Editing a nanobody against an Arabidopsis Gnk2-homologous domain

The starting design is a 119-residue nanobody that sits against the strands of a Gnk2-homologous domain from Arabidopsis thaliana cysteine-rich receptor-like protein kinase 10. Every structure and outcome here is computed, and none is measured.

Target sequence: TYVYHTCQNTANYTSNSTYNNNLKTLLASLSSRNASYSTGFQNATVGQAPDRVTGLFNCRGDVSTEVCRRCVSFAVNDTLTRCPNQKEATLYYDECVLRYSNQNI

Starting design: QVQLQESGGGLVQAGGSLRLSCAASERISDFLADGWYRQAPGKEREFVATIHILGSTEYADSVKGRFTISRDNAKNTVYLQMNSLKPEDTAVYYCAALDDERGGYSVYWGQGTQVTVSS

Folding the sequences together gives this model.
């Protein structure tokens, strides 16, 4: 269940940017079949400054691996809708949180 | 540990108003956000409104202009003022609090209060 989100309204990227490509790569990595859903936490970093993006997910400790996977997969798609072209976002669900940023997190 | 209790639900005619309250067992100034959600029979729980710790608000499109979320830190209570109610607003309304401090995040849910809007 969606609960809340935040975006960074002052830091934008364009659709053709290296940042956008790195973000898509990051989100694909966090939502991959082999991501750490059983432990409930994974971080990743893609690219080099100034186009570096760092992100993570964290699942609630009492949810199953399958619930964690579903939540993260949904959140990856949902973040692009709720925070279009934003360099930072955090999406909070009852089951998991997804976060990415151009800053260290 | 955090307990939330909704009140103020009931039966109201279409076009009427209700105000829901959500009393918290801990200080609401400690939560990143508070919100209202609703679930109609046979449907998934859906977002209604949120208020951020710094005061900004967000509303679902279906309630924008009719519902107002507010907070009274002194009374430790979050409110949802519902005006111009429609039959499609009929649902169980839940409040939730989001705590995201110092390496942890938690969502706390209330037990819900029924709102029924008759034609």
């Amino acid at each position: 269940t969606y609960v809340y989100h935040t975006c960074q309204n002052t830091a934008n990227y364009t659709s053709n940017s290296t940042y956008n490509n790195n973000l898509k790569t990051l989100l694909a990595s966090l939502s991959s079949r082999n991501a750490s859903y059983s432990t409930g936490f994974q971080n990743a970093t893609v690219g080099q400054a100034p186009d570096r993006v760092t992100g993570l997910f964290n699942c609630r400790g009492d949810v199953s691996t399958e619930v964690c996977r579903r939540c993260v997969s949904f959140a990856v798609n949902d973040t692009l809708t709720r925070c279009p072209n934003q360099k930072e976002a955090t999406l909070y669900y009852d089951e998991c949180v997804l976060r990415y940023s151009n800053q260290n997190i | 540990q955090v307990q939330l209790q909704e009140s103020g639900g009931g039966l109201v005619q279409a076009g009427g108003s209700l105000r829901l309250s959500c009393a918290a067992s801990e200080r609401i100034s400690d939560f990143l956000a508070d919100g209202w959600y609703r679930q109609a029979p046979g449907k998934e729980r859906e977002f209604v409104a949120t208020i951020h710790i710094l005061g900004s608000t967000e509303y679902a499109d279906s309630v924008k202009g009719r519902f107002t979320i507010s907070r009274d830190n002194a009374k430790n209570t979050v409110y949802l003022q519902m005006n111009s109610l429609k039959p499609e607003d009929t649902a169980v309304y839940y409040c939730a609090a989001l705590d995201d401090e110092r390496g942890g995040y938690s969502v706390y849910w209330g037990q819900g209060t029924q709102v029924t809007v008759s034609s």

Numbering is sequential along each chain and follows no antibody scheme. Binder residues A33, T50, H52 and L98 gather around target Y4, while binder L32, L98, D100 and Y105 meet target Y92. The binder's framework also takes part, with Y37, R45, F47 and W109 covering the target's first three residues. Each round edits the incumbent, the best design so far, and is judged against it.

1. Problem: Explain what H52D, I53S and Y105F together do to binding. Solution: They enhance predicted binding, and all three are carried forward. In CDR2, D52 keeps the histidine's packing against target Y4 and adds a hydrogen bond, while position 53 makes no lasting contact before or after. In CDR3, F105 still lies against target Y92, C96 and V97 but gives up hydrogen bonds to the backbone of Y93 and C96. Binder T50 and W109 lose their packing on target Y4 and T1, respectively. The new hydrogen bond may outweigh these losses, but no single edit can be credited.

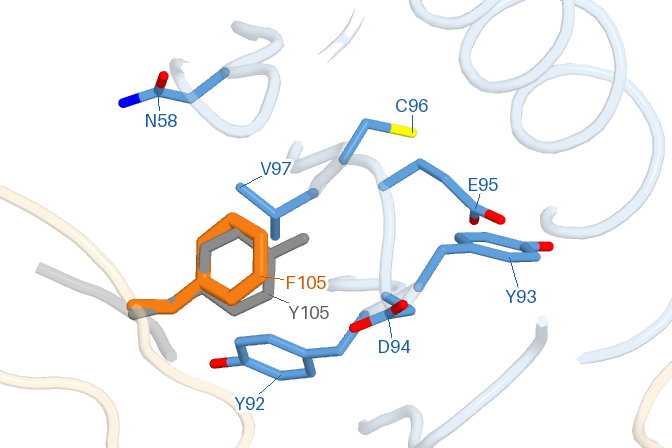
Y105F beside target Y92, Y93, C96 and V97, with the old side chain gray, the new one orange and target residues blue. Each close-up shows one of several predicted models, with close polar atoms joined by dashes; the text goes by what most predictions agree on, which may be fewer bonds.

2. Problem: For binding to the target, is the D52V variant an upgrade or a downgrade? Solution: A large predicted downgrade, so D52 stays. Aspartate both touches target Y4 and hydrogen-bonds to it, whereas the valine variant cannot be placed reliably on the target. Valine's branched hydrocarbon side chain cannot form that bond, which suggests that this spot needs a polar partner.

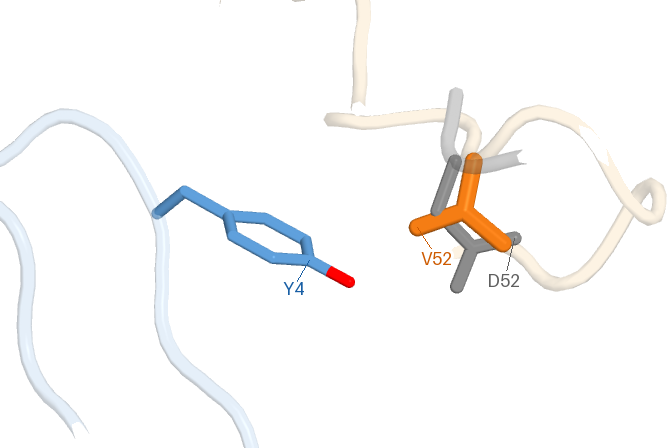
D52V beside target Y4.

3. Problem: Is the variant with L32I, D52V and F105L a poorer binder than the incumbent? Solution: Yes, it is predicted to be far poorer and is dropped. In the incumbent, L32 in CDR1 touches target Y4 and Y92, D52 bonds to target Y4, and F105 covers target Y92, C96 and V97. The variant has no dependable pose. D52V is very damaging alone, so little can be learned about the other two edits.

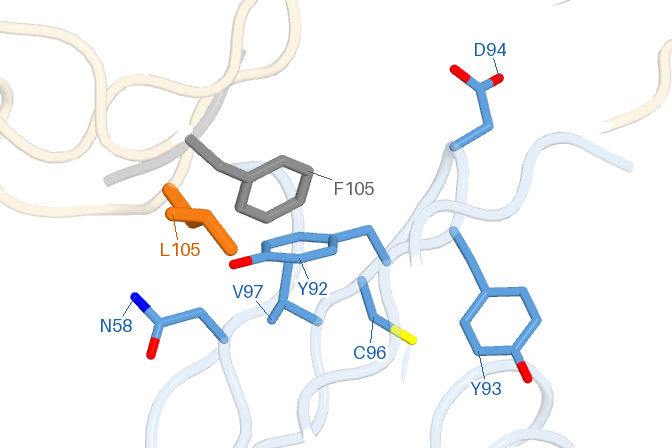
F105L beside target Y92, C96 and V97.

4. Problem: Describe the change in predicted affinity resulting from D100Y. Solution: Predicted affinity holds roughly steady, and the incumbent stays. D100 in CDR3 packs against target Y92 and hydrogen-bonds to it, while the tyrosine finds no consistent partner. Elsewhere, binder R45 gains a salt bridge to target D94. Either that bridge compensates or the aspartate's contacts are worth little.

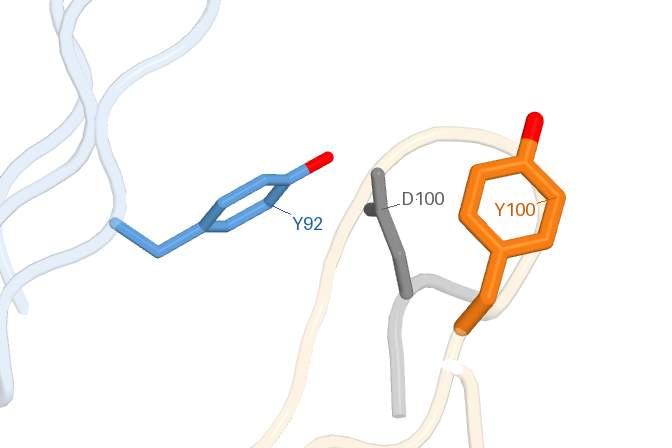
D100Y beside target Y92.

5. Problem: In your view, is E58H a gain or a loss for binding? Solution: Probably a loss, as modelled, and it is not kept. Binder E58 in CDR2 only grazes target Y2 and H5, and the histidine grazes H5 alone. Binder D52, D100 and W109 lose packing on target Y4, Y92 and D94, respectively, although binder T50 gains target Y4 and binder W109 gains target T1. Any cost may come from this wider shift.

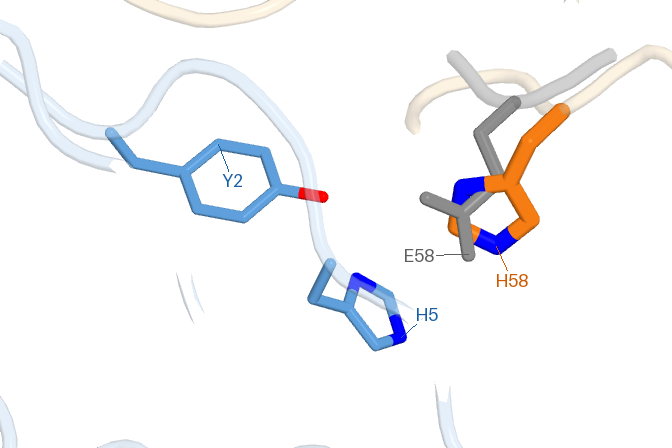
E58H beside target Y2 and H5.

6. Problem: Hypothetically, would F105W make this nanobody worse at binding or better? Solution: Better, by prediction, and W105 joins the incumbent. Tryptophan keeps the contacts with target Y92, C96 and V97 and extends to N58, C59, R60 and E95. It also hydrogen-bonds to the backbone of target Y93. Its larger ring system and its NH donor, which phenylalanine lacks, are both plausible sources of the gain.

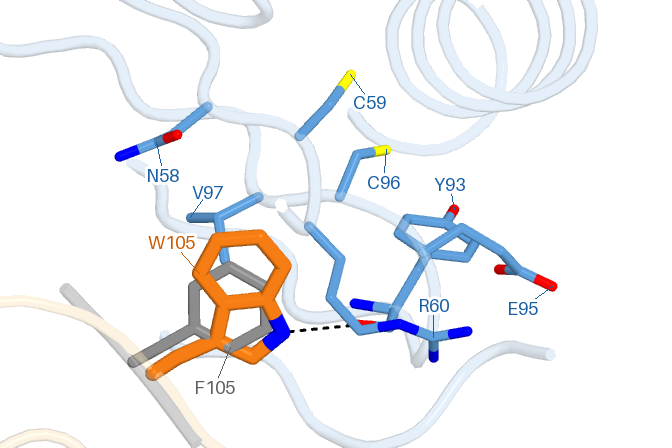
F105W among target N58, C59, R60, Y93, E95, C96 and V97.

7. Problem: Explain what E58S, D100F and W105M together do to binding. Solution: They severely impair predicted binding, and none is kept. The edits replace a glutamate that skims target Y2 and H5, an aspartate bonded to target Y92, and the broadly packed tryptophan. No trustworthy pose emerges. Trading a flat ring for flexible methionine is a reasonable suspect, but its effect cannot be separated from the others.

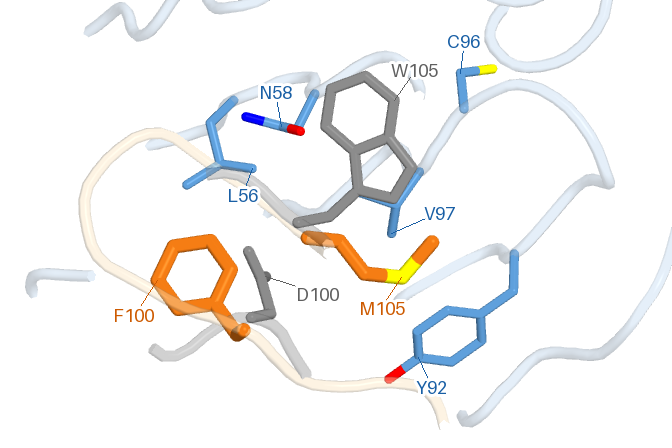
W105M and D100F near target L56, N58, Y92, C96 and V97, with the old binder laid onto the new pose.

8. Problem: For binding to the target, is the W105Y variant an upgrade or a downgrade? Solution: Neither; it is a predicted sideways move, and W105 stays. Tyrosine does not reach target N58, C59, R60 or E95, but it holds Y92, C96 and V97 and bonds to the backbone of both Y93 and C96. Tyrosine and tryptophan can each donate a hydrogen bond, so that ability may matter more than size in tryptophan's advantage over phenylalanine.

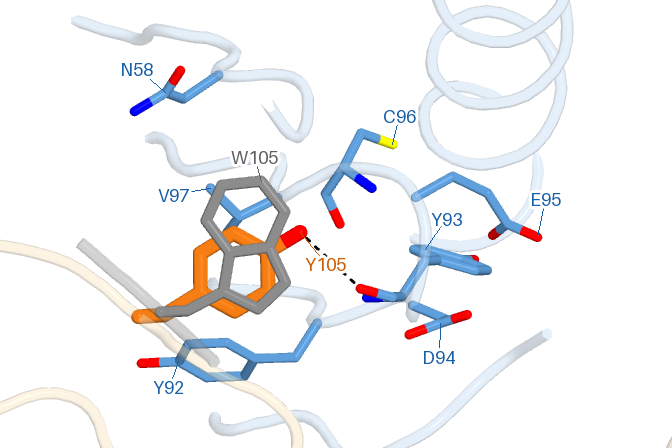
W105Y beside target Y92, Y93, C96 and V97.

9. Problem: Is the T50F variant a poorer binder than the incumbent? Solution: No, it is predicted to be slightly better, and F50 is carried forward. In the incumbent, this CDR2 threonine is back in contact with target Y4, and phenylalanine packs against the same residue. An aromatic ring may fit the tyrosine a little better than the small threonine does.

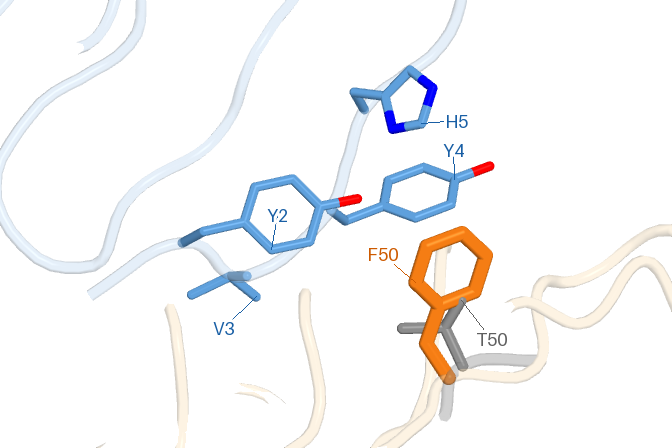
T50F beside target Y2, V3, Y4 and H5.

10. Problem: Describe the change in predicted affinity resulting from E58T. Solution: Predicted affinity falls, so E58 stays. The glutamate brushes target Y2, H5 and the helix residue R82, while the shorter threonine keeps no regular contact. Binder E44 gains a salt bridge to target R70, binder F50 reaches target Y2, and the backbone of binder G103 bonds to target N58. These additions do not explain a decline, but a lost long-range attraction to positively charged target R82 might.

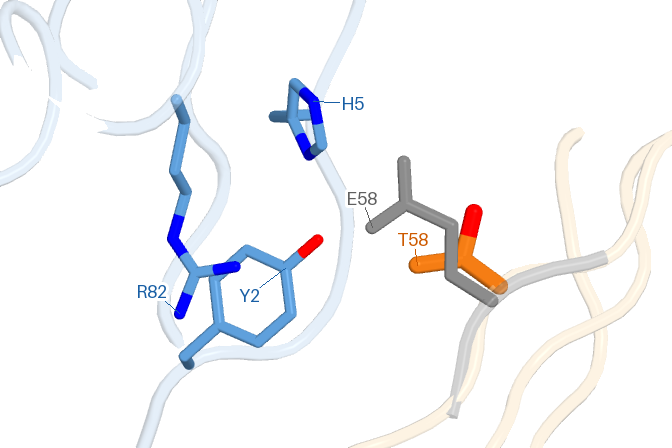
E58T beside target Y2, H5 and R82.

11. Problem: Would you say that E58H, now alongside F50 and W105, is a gain or a loss for binding? Solution: A predicted loss, and the incumbent stands. Histidine makes the same glancing contacts as glutamate with target Y2, H5 and R82, and binder F50 adds packing on target Y2. The contacts offer no explanation, though histidine, like threonine, removes the negative charge.

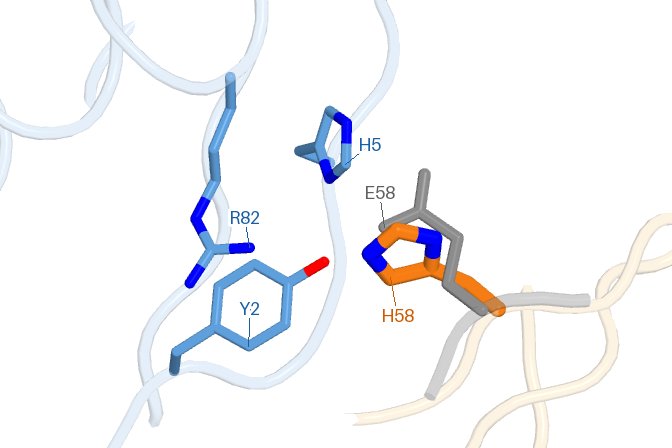
E58H beside target Y2, H5 and R82.

12. Problem: Hypothetically, would F50L make this nanobody worse at binding or better? Solution: Worse, as computed, so F50 remains. Leucine keeps the contact with target Y4 and adds Y2. Binder Y37 and E58 gain hydrogen bonds to target Y2, and Y37 also reaches target T1, but the incumbent's salt bridge from R45 to target D94 disappears. The lost ring or the lost bridge may count for more than the added contacts.

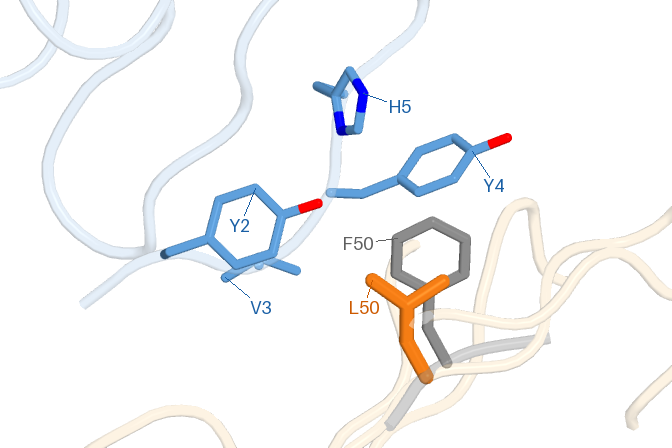
F50L beside target Y2, V3, Y4 and H5.

13. Problem: Explain what D52Y does to binding. Solution: It greatly impairs predicted binding and is discarded. Aspartate's hydrogen bond and packing with target Y4 give way to a complex with no reliable arrangement. Tyrosine can hydrogen-bond too, but it is probably too long for this spot. Since histidine supports a pose and valine does not, the position seems to need both polarity and modest size.

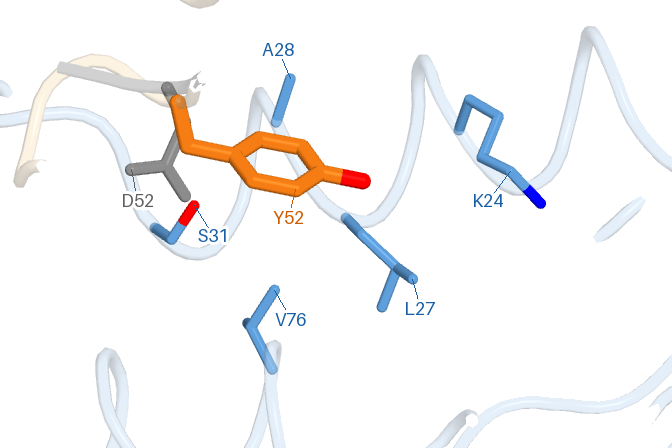
D52Y near target K24, L27, A28, S31 and V76, with the old binder laid onto the new pose.

14. Problem: With F50 in place, is W105Y an upgrade or a downgrade for binding? Solution: Neither; predicted binding is about the same, and W105 is retained. As in round 8, tyrosine covers less of the target but keeps the backbone bond to target Y93 and adds one to C96. The two effects again appear to balance.

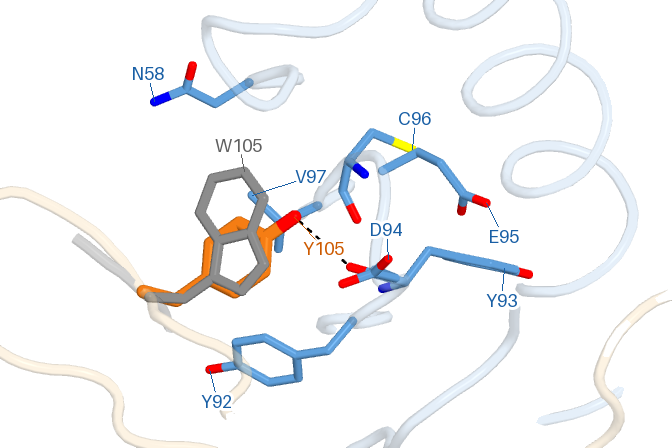
W105Y beside target N58, Y92, Y93, C96 and V97.

15. Problem: Is the L98N variant a poorer binder than the incumbent? Solution: Yes, it is expected to be far poorer, and L98 stays. This CDR3 leucine spans target Y4 and Y92, and with asparagine the binder finds no convincing placement. The two side chains are similar in size, so the likely trouble is a polar amide where the aromatic rings favor a nonpolar neighbor.

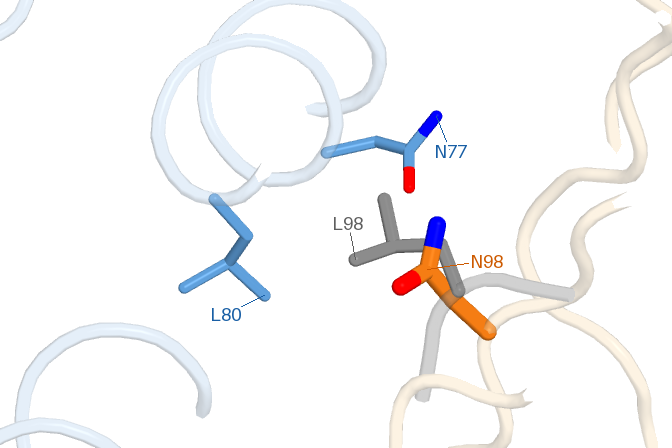
L98N near target N77 and L80, with the old binder laid onto the new pose.

16. Problem: Describe the change in predicted affinity resulting from L32K, F50T and W105Y. Solution: Predicted affinity falls sharply, and none of the edits is kept. Binder L32 rests against target Y4 and Y92, which lysine scarcely reaches. Binder T50 still meets target Y4, and Y105 makes its usual contacts. Binder D100 gains a salt bridge to target R99, while binder R45 loses its bridge to target D94. W105Y alone is neutral and F50 is only slightly ahead of threonine, so suspicion falls on the charged lysine, although L32K is never tested alone.

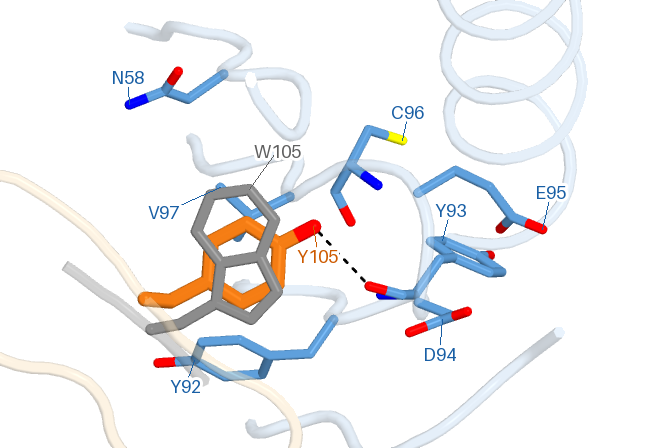
W105Y beside target N58 and the stretch from Y92 to V97.

The best design overall is the incumbent from round 9, carrying T50F, H52D, I53S and Y105W relative to the start. It is predicted to bind far better than the starting design, with moderate confidence in the modelled interface.

Final design: QVQLQESGGGLVQAGGSLRLSCAASERISDFLADGWYRQAPGKEREFVAFIDSLGSTEYADSVKGRFTISRDNAKNTVYLQMNSLKPEDTAVYYCAALDDERGGWSVYWGQGTQVTVSS

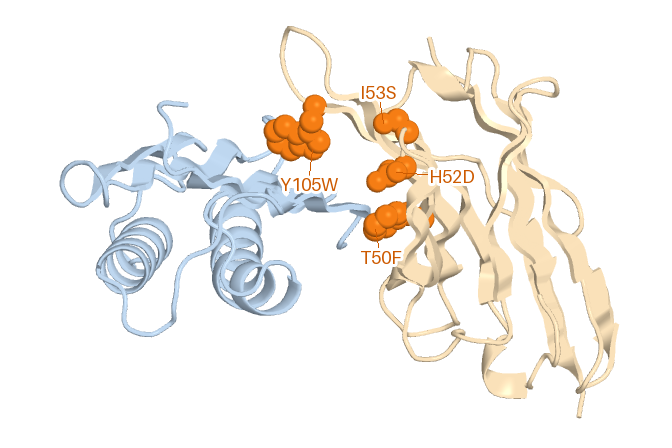
The whole final complex, with the target pale blue, the binder pale orange and the side chains that differ from the start as orange spheres.

The predictions favor a binder that encloses the target's strand tyrosines Y4 and Y92. Nonpolar leucines at binder positions 32 and 98 touch both, with the firmer evidence for L98. Beside target Y4, the preference is for a compact hydrogen-bonding residue such as aspartate at binder position 52 and, more mildly, phenylalanine at 50. Binder position 105 does best with an aromatic side chain that can also bond to the target's backbone, either tryptophan or tyrosine. Glutamate is favored at binder position 58 despite its light contact, while position 100 tolerates tyrosine. Framework contacts with target T1, Y2, V3 and D94 complete the interface, though no edit tests them directly.

In the binder, the predictions argue against valine or tyrosine at 52, asparagine at 98, leucine at 50, histidine or threonine at 58 and, less certainly, lysine at 32.